The target is a probable transposase IS891/IS1136/IS1341 domain-containing protein from Coriobacteriales, and the sequence used here may represent just one domain.

Target sequence: MEAASKSNTCSKHSNSPLDLDVNRVAGMDLGVDNLATCATPDHGYLVGRRRLKSINQYYNKRLAYLKSRLDKDGDALKTSRRIQTLSDKRSWRIHDYMLKAARTIINLCIRENTATLIVGSNMG

The site combines a helical stretch from R90 to I110, further helical residues such as L52 and N56, strand residues including L30, L35, V47 and L117, and nearby loops. The binder is a 69-residue minibinder with two helices.

Starting binder: SRARRRIRARGFQIARSLYLAFQFSELGERVRRGGLSPEEVRREARRILRFARREEESIAETIVRELFQ

Co-folded model of the target and the binder:
Amino acid sequence: MEAASKSNTCSKHSNSPLDLDVNRVAGMDLGVDNLATCATPDHGYLVGRRRLKSINQYYNKRLAYLKSRLDKDGDALKTSRRIQTLSDKRSWRIHDYMLKAARTIINLCIRENTATLIVGSNMG
Amino acid sequence: SRARRRIRARGFQIARSLYLAFQFSELGERVRRGGLSPEEVRREARRILRFARREEESIAETIVRELFQ
């Protein structure tokens, strides 16, 4: 689950994105339990796995069904194409979620006049 | 402007890093549990990489290579 983020109105929105402070630093850690934890000077933000878990559960359920039909279906080529389409749709949904998360992180940095984002990785 | 372009490019970098980290973590779990041939892993890795930019493709290919060590 993504943690609910609370807008902090103490941010200085009068600063333009073009005038970001290079000395203000946000950190982002790519982790196992949550996809990412981002700490800006004024806020915390979690990129959760709940939406991703739902996408994978649907995919796995549909994949298992289609694979069972592949062994018994008279048109195995059509079923194989449906499996590929299902896999492509999963990839697009995951990618779309990651773009939205990235945009949120970038917008938070801009809102907090933060020019520096440090990314760490704890890939399992 | 130039600053806006850099911020946008950084956003795409972040999105690709999140995507690759998640997808290769999931692929690694499937490899550890067994049931995937090396060809199936390569096929999945190629699917994961099709959205990556060129420099991120290089990093992702290194990760795939390490899964097979």
């Amino acid at each position: 689950m993504e943690a609910a983020s609370k807008s902090n109105t103490c941010s200085k929105h009068s600063n333009s994105p073009l005038d970001l402070d290079v000395n203000r630093v946000a950190g982002m850690d790519l982790g196992v339990d949550n996809l990412a934890t981002c700490a800006t000077p004024d806020h915390g933000y979690l990129v959760g796995r709940r939406r991703l878990k739902s996408i994978n559960q649907y995919y796995n359920k549909r994949l298992a069904y289609l694979k069972s039909r592949l062994d018994k279906d008279g048109d195995a080529l059509k079923t194989s194409r449906r499996i590929q389409t299902l896999s492509d749709k999963r990839s697009w949904r995951i990618h779309d979620y990651m773009l939205k998360a990235a945009r949120t992180i970038i917008n938070l940095c801009i809102r907090e006049n933060t020019a520096t984002l440090i990314v760490g990785s704890n890939m399992g | 402007s130039r600053a806006r372009r850099r911020i946008r490019a950084r956003g795409f970098q972040i999105a690709r890093s999140l995507y690759l980290a998640f997808q290769f973590s999931e692929l690694g779990e499937r490899v550890r549990r067994g049931g995937l041939s090396p060809e199936e892993v390569r096929r999945e890795a190629r699917r994961i990489l099709r959205f990556a930019r060129r420099e991120e493709e290089s990093i992702a290919e290194t990760i795939v290579r390490e899964l097979f060590q």

All structures and effects described here come from computation rather than experiment. Each design adds mutations to the baseline, the best binder so far. The first baseline is the starting binder, which has no reliably modelled position on the target.

The first design makes F22M in helix 1, where the phenylalanine has no assignable contacts. Predicted affinity decreases relative to the baseline. The complex remains uncertain with methionine, so no contact explains the loss, and F22 stays.

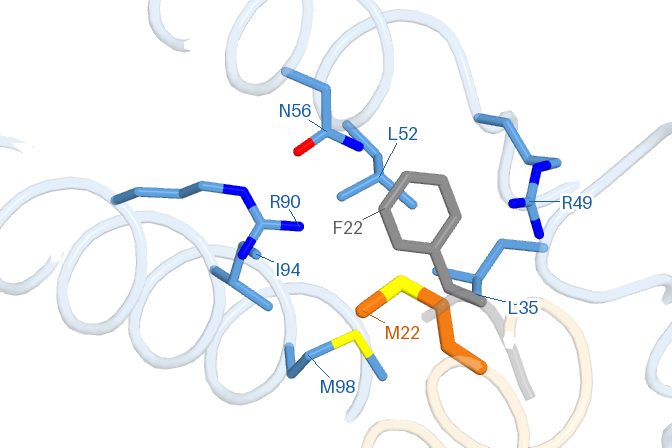
F22M near target L52, I94 and M98, with the old side chain gray, the new one orange and target residues blue. These views use one predicted model apiece and draw its polar contacts as dashes; the discussion ignores those that don't recur across predictions.

Y19R replaces another helix 1 aromatic with no established partner. With it applied, modelled binding is reduced. Arginine trades a ring for a flexible, charged chain, but the binder still finds no definite position, and the mutation is dropped.

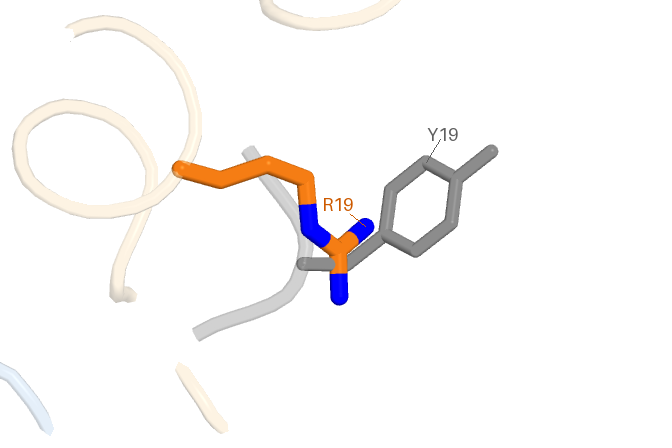
Y19R, with the old binder laid onto the new pose and no target residue close enough to draw.

S1Y/Y19L changes the N-terminal serine and the same tyrosine, neither with known contacts. The calculations indicate that the pair disfavors complex formation. The placement is again too uncertain to show why, and both are discarded.

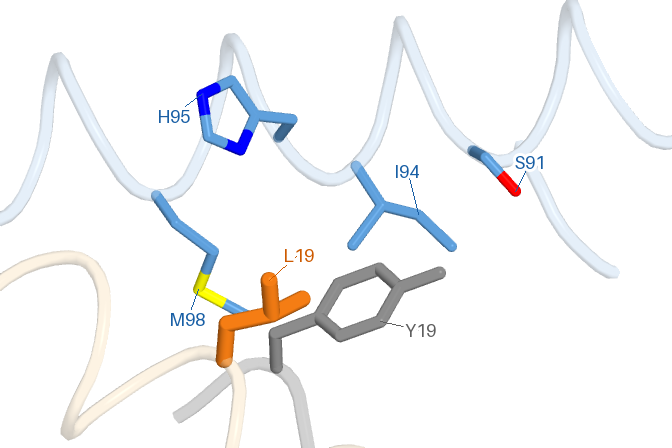
Y19L near target S91, I94, H95 and M98.

G11I puts a side chain on a helix 1 glycine that has no defined contacts. With it included, the binder is predicted to outbind the baseline by a wide margin. A credible complex appears, with I11 lying against target A102, R103 and I106. Isoleucine probably supplies a nonpolar anchor, and removing glycine may also steady the helix. This becomes the baseline.

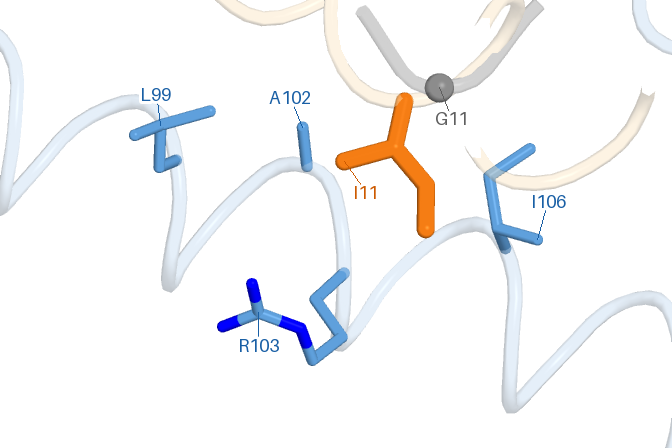
G11I beside target L99, A102, R103 and I106.

R10L replaces an arginine that hydrogen-bonds to the backbone of target L117. In a word, the predicted effect is neutral. Leucine gives up that bond and only grazes target I106, which suggests the bond contributes little here. The baseline is unchanged.

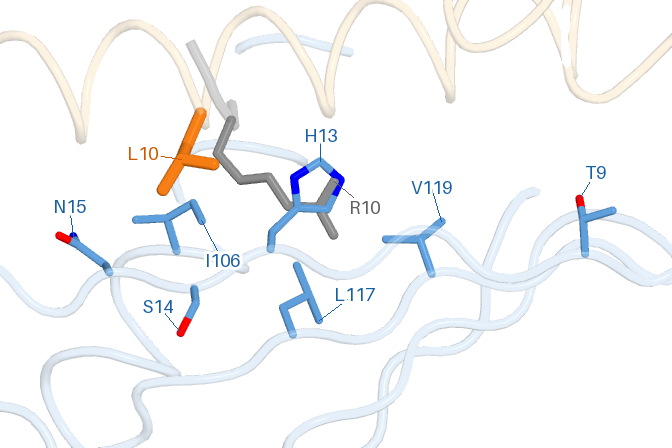
R10L near target I106, L117 and V119.

F12V/Y19V/E55K alters three contacting residues: F12 rests on target L99, Y19 on target I94 and H95, and E55, in helix 2, on target W92 and H95. The variant is a far weaker predicted binder than the baseline, and the complex loses its defined arrangement. Shrinking two aromatics plausibly strips away packing, although the charge reversal may share the blame. None is retained.

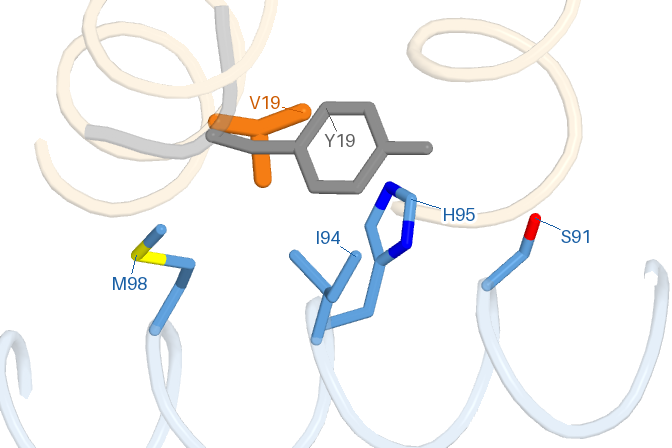
Y19V near target S91, I94, H95 and M98.

S58D changes a helix 2 serine with no lasting target contact. Computed affinity is maintained. The aspartate finds no partner either, which probably explains the indifference, and it is not adopted.

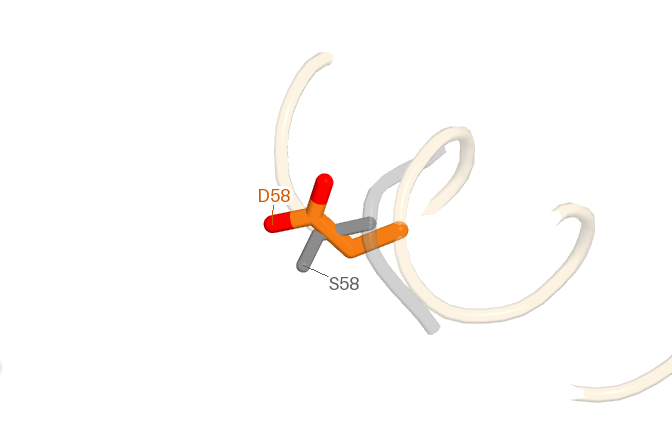
S58D, with no target residue close enough to draw.

I11F/Y19M revisits the isoleucine on target A102, R103 and I106 and the tyrosine on target I94 and H95. With both applied, binding is expected to be reduced. M19 keeps the tyrosine's partners, but F11 exchanges target I106 for L99. The binder shifts, making some new contacts while its A15 leaves target M98 and L99. The bulkier ring may displace the helix, though neither mutation is tested alone. The baseline stands.

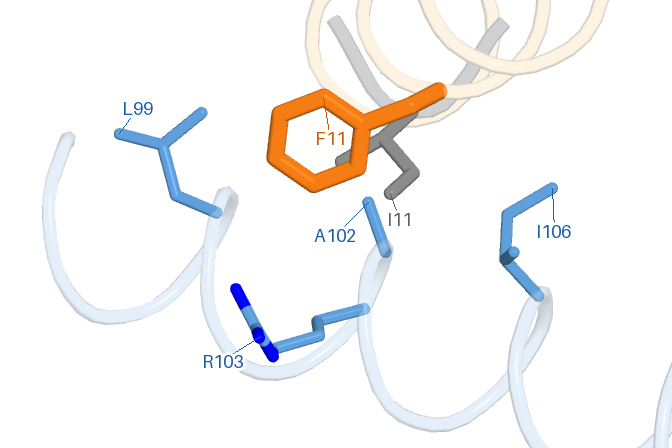
I11F beside target L99, A102, R103 and I106.

R10L/L20R/Q23L removes the hydrogen bonds from R10 to the target L117 backbone and from Q23 to target R90, and replaces L20, which has no persistent contact. The calculations indicate that this set strongly favors complex formation. The new side chains do little directly: L10 meets target M1, R20 brushes target M123, and L23 has no steady partner. However, the binder repositions, so that its Y19 hydrogen-bonds to target H95, its A21 reaches target L30 and its F24 reaches target M123. Its R47 also leaves the like-charged target R90. Since R10L alone is neutral, the gain probably requires one or both of the other mutations. All three enter the baseline.

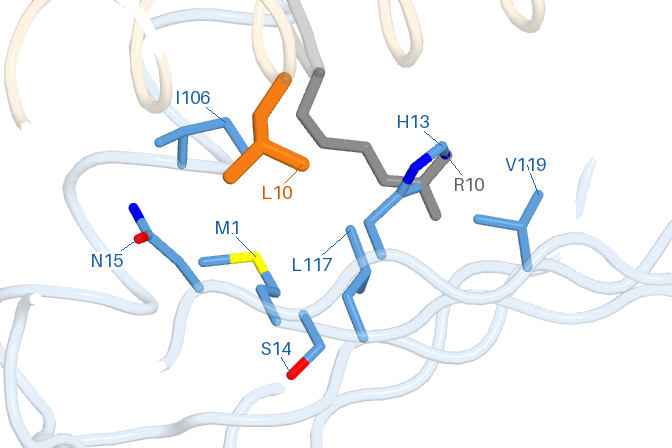
R10L near target M1, I106, L117 and V119.

L49D/E56A changes two helix 2 residues: L49, which skims target S91, and E56, which has no regular partner. With these included, the binder is predicted to outperform the baseline. Neither new residue holds a target contact, so the benefit appears indirect. The binder moves again, and its R6 gains a salt bridge to target D19 and packing on V22. Its I7 trades target I110 for L20, while its I11 leaves target A102 and R103. Both mutations are carried forward.

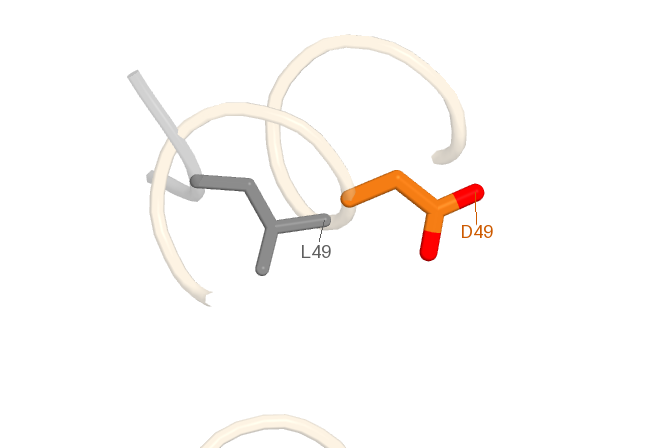
L49D, with the old binder laid onto the new pose and no target residue close enough to draw.

L10F/F22W/I59A changes three nonpolar contacts. L10 now sits on target I106, C109, A115 and L117, F22 on target L52, I94 and M98, and I59 on target H95, M98 and L99. The predicted result is worse. F10 keeps the same partners, W22 swaps target I94 for N56, and A59 scarcely reaches the target helix. Lost packing at position 59 is a plausible cause, but the larger rings could also contribute. The set is rejected.

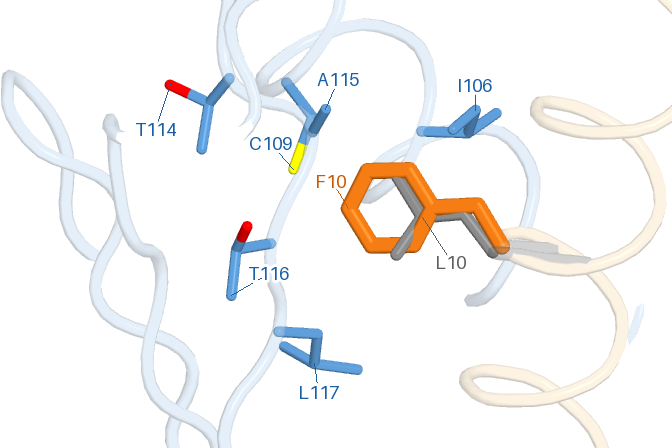
L10F among target I106, C109, A115 and L117.

R6V/A21F/I63L replaces the arginine paired with target D19, the alanine against target L30 and L35, and the isoleucine on target L99, A102 and R103. This variant is a weaker binder in the model. V6 cannot form the salt bridge, F21 adds target G31, and L63 keeps its partners, while the binder's L18 moves from target V47 to A101. Crowding by the ring or loss of the charge may be responsible, and the baseline is kept.

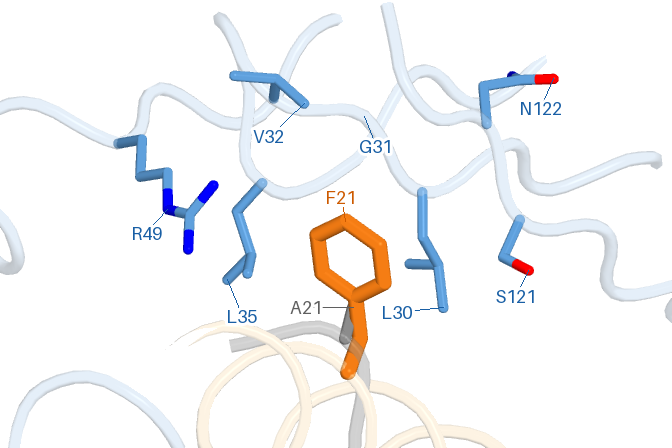
A21F beside target L30, G31 and L35.

I14Y/L18I/I63V mutates I14, which contacts target A102, I105, I106 and L117, along with L18, on target L35 and V47, and I63, on target L99, A102 and R103. Predicted affinity decreases sharply. Y14 reaches target M28 and C38 but loses I106, I18 gains neighbors, and the shorter V63 makes only glancing contact. The binder's L10 also leaves target I106 and L117. Tyrosine may wedge the surfaces apart, though its effect is not isolated. Additional contacts need not mean a better fit, and none of these mutations is kept.

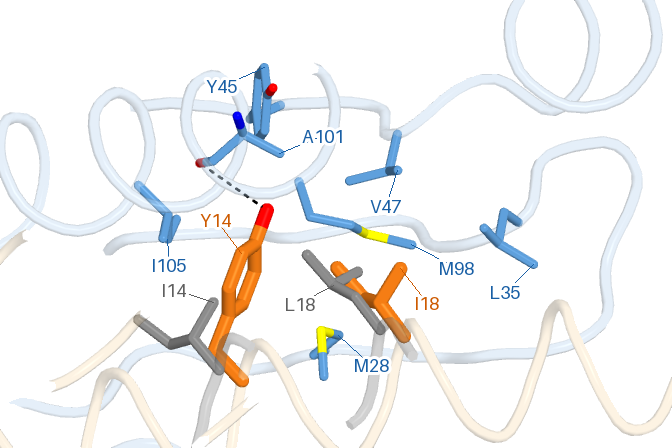
I14Y/L18I near target M28, L35, V47, A101 and I105.

R6K/F68I changes the arginine on target D19 and V22 and the C-terminal region's phenylalanine on target L18. With the pair applied, modelled binding is maintained. K6 has no stable contact and I68 only brushes its partner, while small gains appear elsewhere. The salt bridge thus seems dispensable, but the baseline does not change.

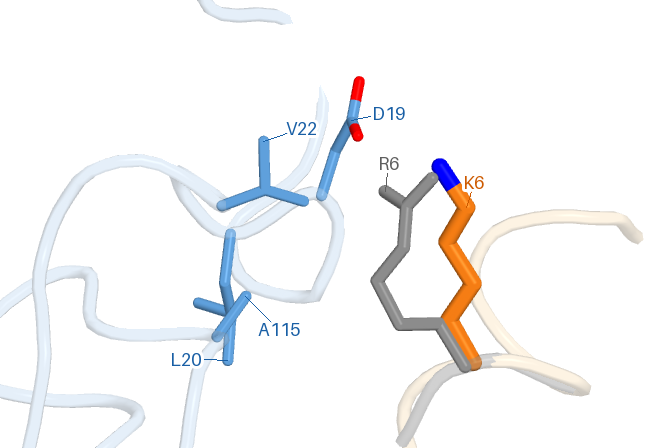
R6K near target D19, L20, V22 and A115.

L10Y/I11F/S25E alters L10 in its patch around target C109, I11 on target I106, and S25, which lightly touches target R49 and M123. The calculations indicate that these mutations strongly disfavor complex formation. E25 forms a salt bridge with target R49 and F11 still meets I106, but Y10 retains only L117. The binder shifts, and its R6 and I7 lose their hold on target D19, V22 and L20. Adjacent aromatics are probably too bulky here, and the design is set aside.

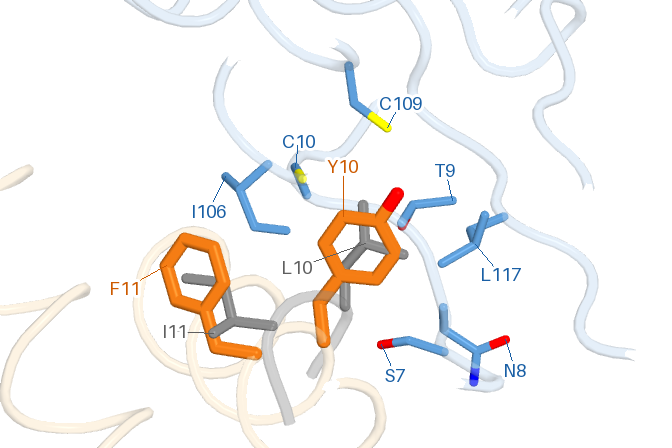
L10Y/I11F near target I106, C109 and L117.

I59M/E66K replaces the isoleucine on target H95, M98 and L99 and a glutamate salt-bridged to target R103. With both included, the binder is expected to track the baseline closely. Methionine covers the same residues, whereas lysine loses the salt bridge. Preserved nonpolar packing may matter more than this charge pair. Neither is adopted.

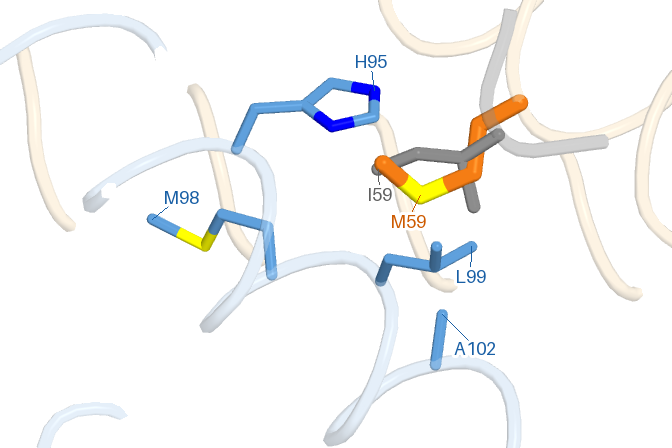
I59M against target H95, M98, L99 and A102.

Q13Y changes a glutamine that lies on target L117 and V119 and hydrogen-bonds to the L117 backbone. The predicted effect is neutral. Tyrosine keeps the packing without the bond, so covering the strand may be sufficient. Q13 remains.

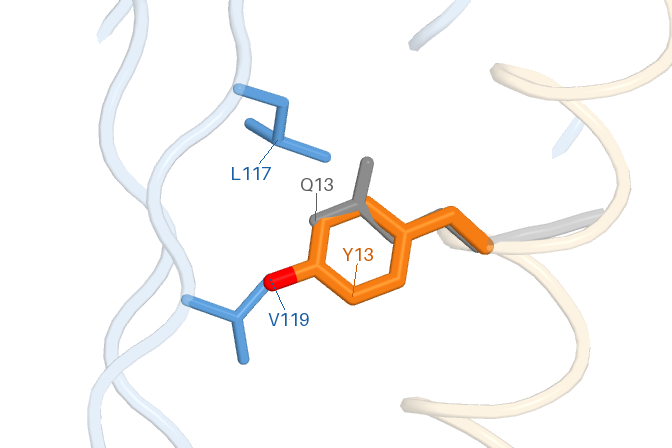
Q13Y beside target L117 and V119.

L10M/E55D/L67Y mutates L10 in its nonpolar patch, E55, which hydrogen-bonds to target H95, and L67, which rests on target I110. The variant is an equivalent predicted binder. M10 keeps most of leucine's partners, D55 preserves the bond, and Y67 adds packing on target L18 and a hydrogen bond to N107. Contacts lost by the binder's R6 and Q13 may offset these gains, and the baseline holds.

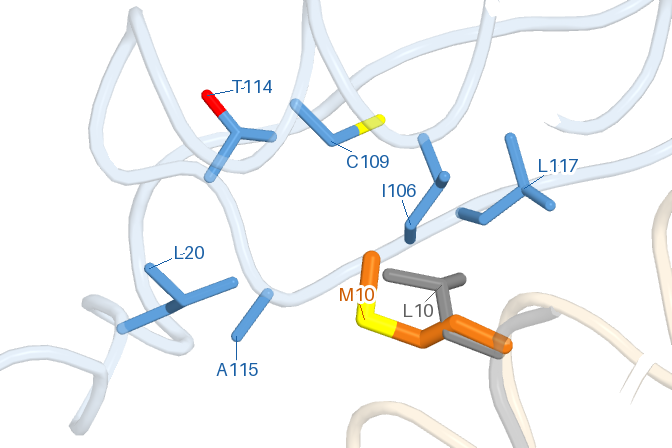
L10M among target I106, C109, A115 and L117.

F22Y/G28L/I63L changes F22, on target L52, I94 and M98, the non-contacting G28, and I63, on target L99, A102 and R103. Computed affinity is maintained. Y22 keeps its packing, adds target L35 and hydrogen-bonds to N56. L28 has no steady contact, and L63 has the same partners as isoleucine. These substitutions appear tolerated but are not carried forward.

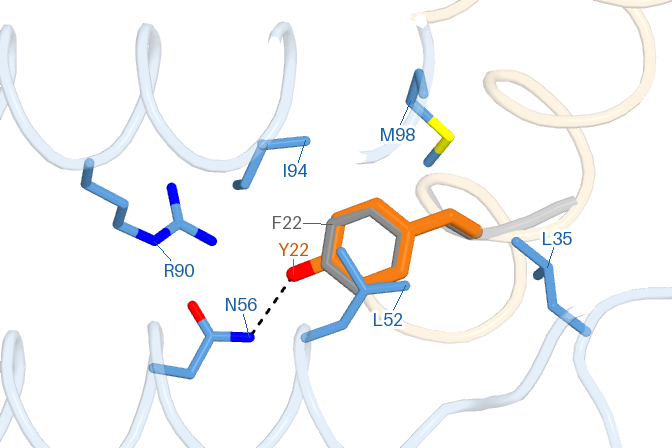
F22Y near target L35, L52, N56, I94 and M98.

The best design overall is therefore the baseline carrying R10L/G11I/L20R/Q23L/L49D/E56A. It has a confidently modelled interface and is predicted to bind far better than the starting binder.

Final binder: SRARRRIRALIFQIARSLYRAFLFSELGERVRRGGLSPEEVRREARRIDRFARREAESIAETIVRELFQ

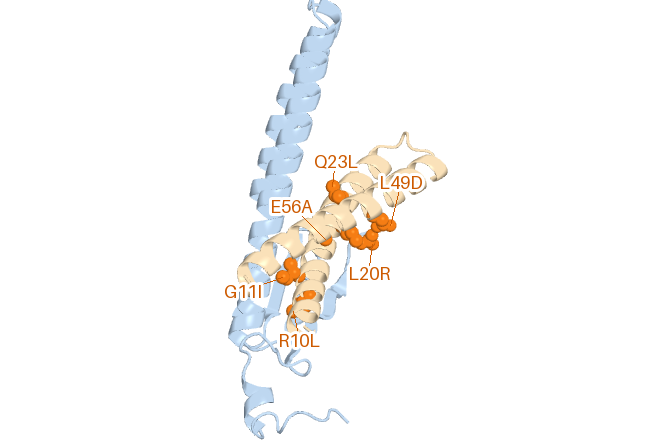
The final complex, with the target pale blue, the binder pale orange and side chains that differ from the start as orange spheres.

For this target, the predictions favor a continuous nonpolar face on helix 1. Aliphatic residues at binder positions 7, 10, 11 and 14 surround target I106, with isoleucine at 11 the clearest individual gain. Binder L18 and a small residue at 21 meet the target strands around L35, while aromatics at 19 and 22 cover target I94 and M98. On helix 2, medium-sized nonpolar side chains at 59 and 63 suit the surface around target L99. The polar contacts of binder R6, Q13 and E66 appear negotiable, and positions with little direct contact can still influence how the binder sits.

The predictions argue against glycine at 11 and against replacing Y19. They also disfavor designs that put large rings at 10, 11, 14 or 21, or that shorten 59 or 63, although these warnings come from combined mutations. A close nonpolar fit appears to matter more than an extra salt bridge or hydrogen bond.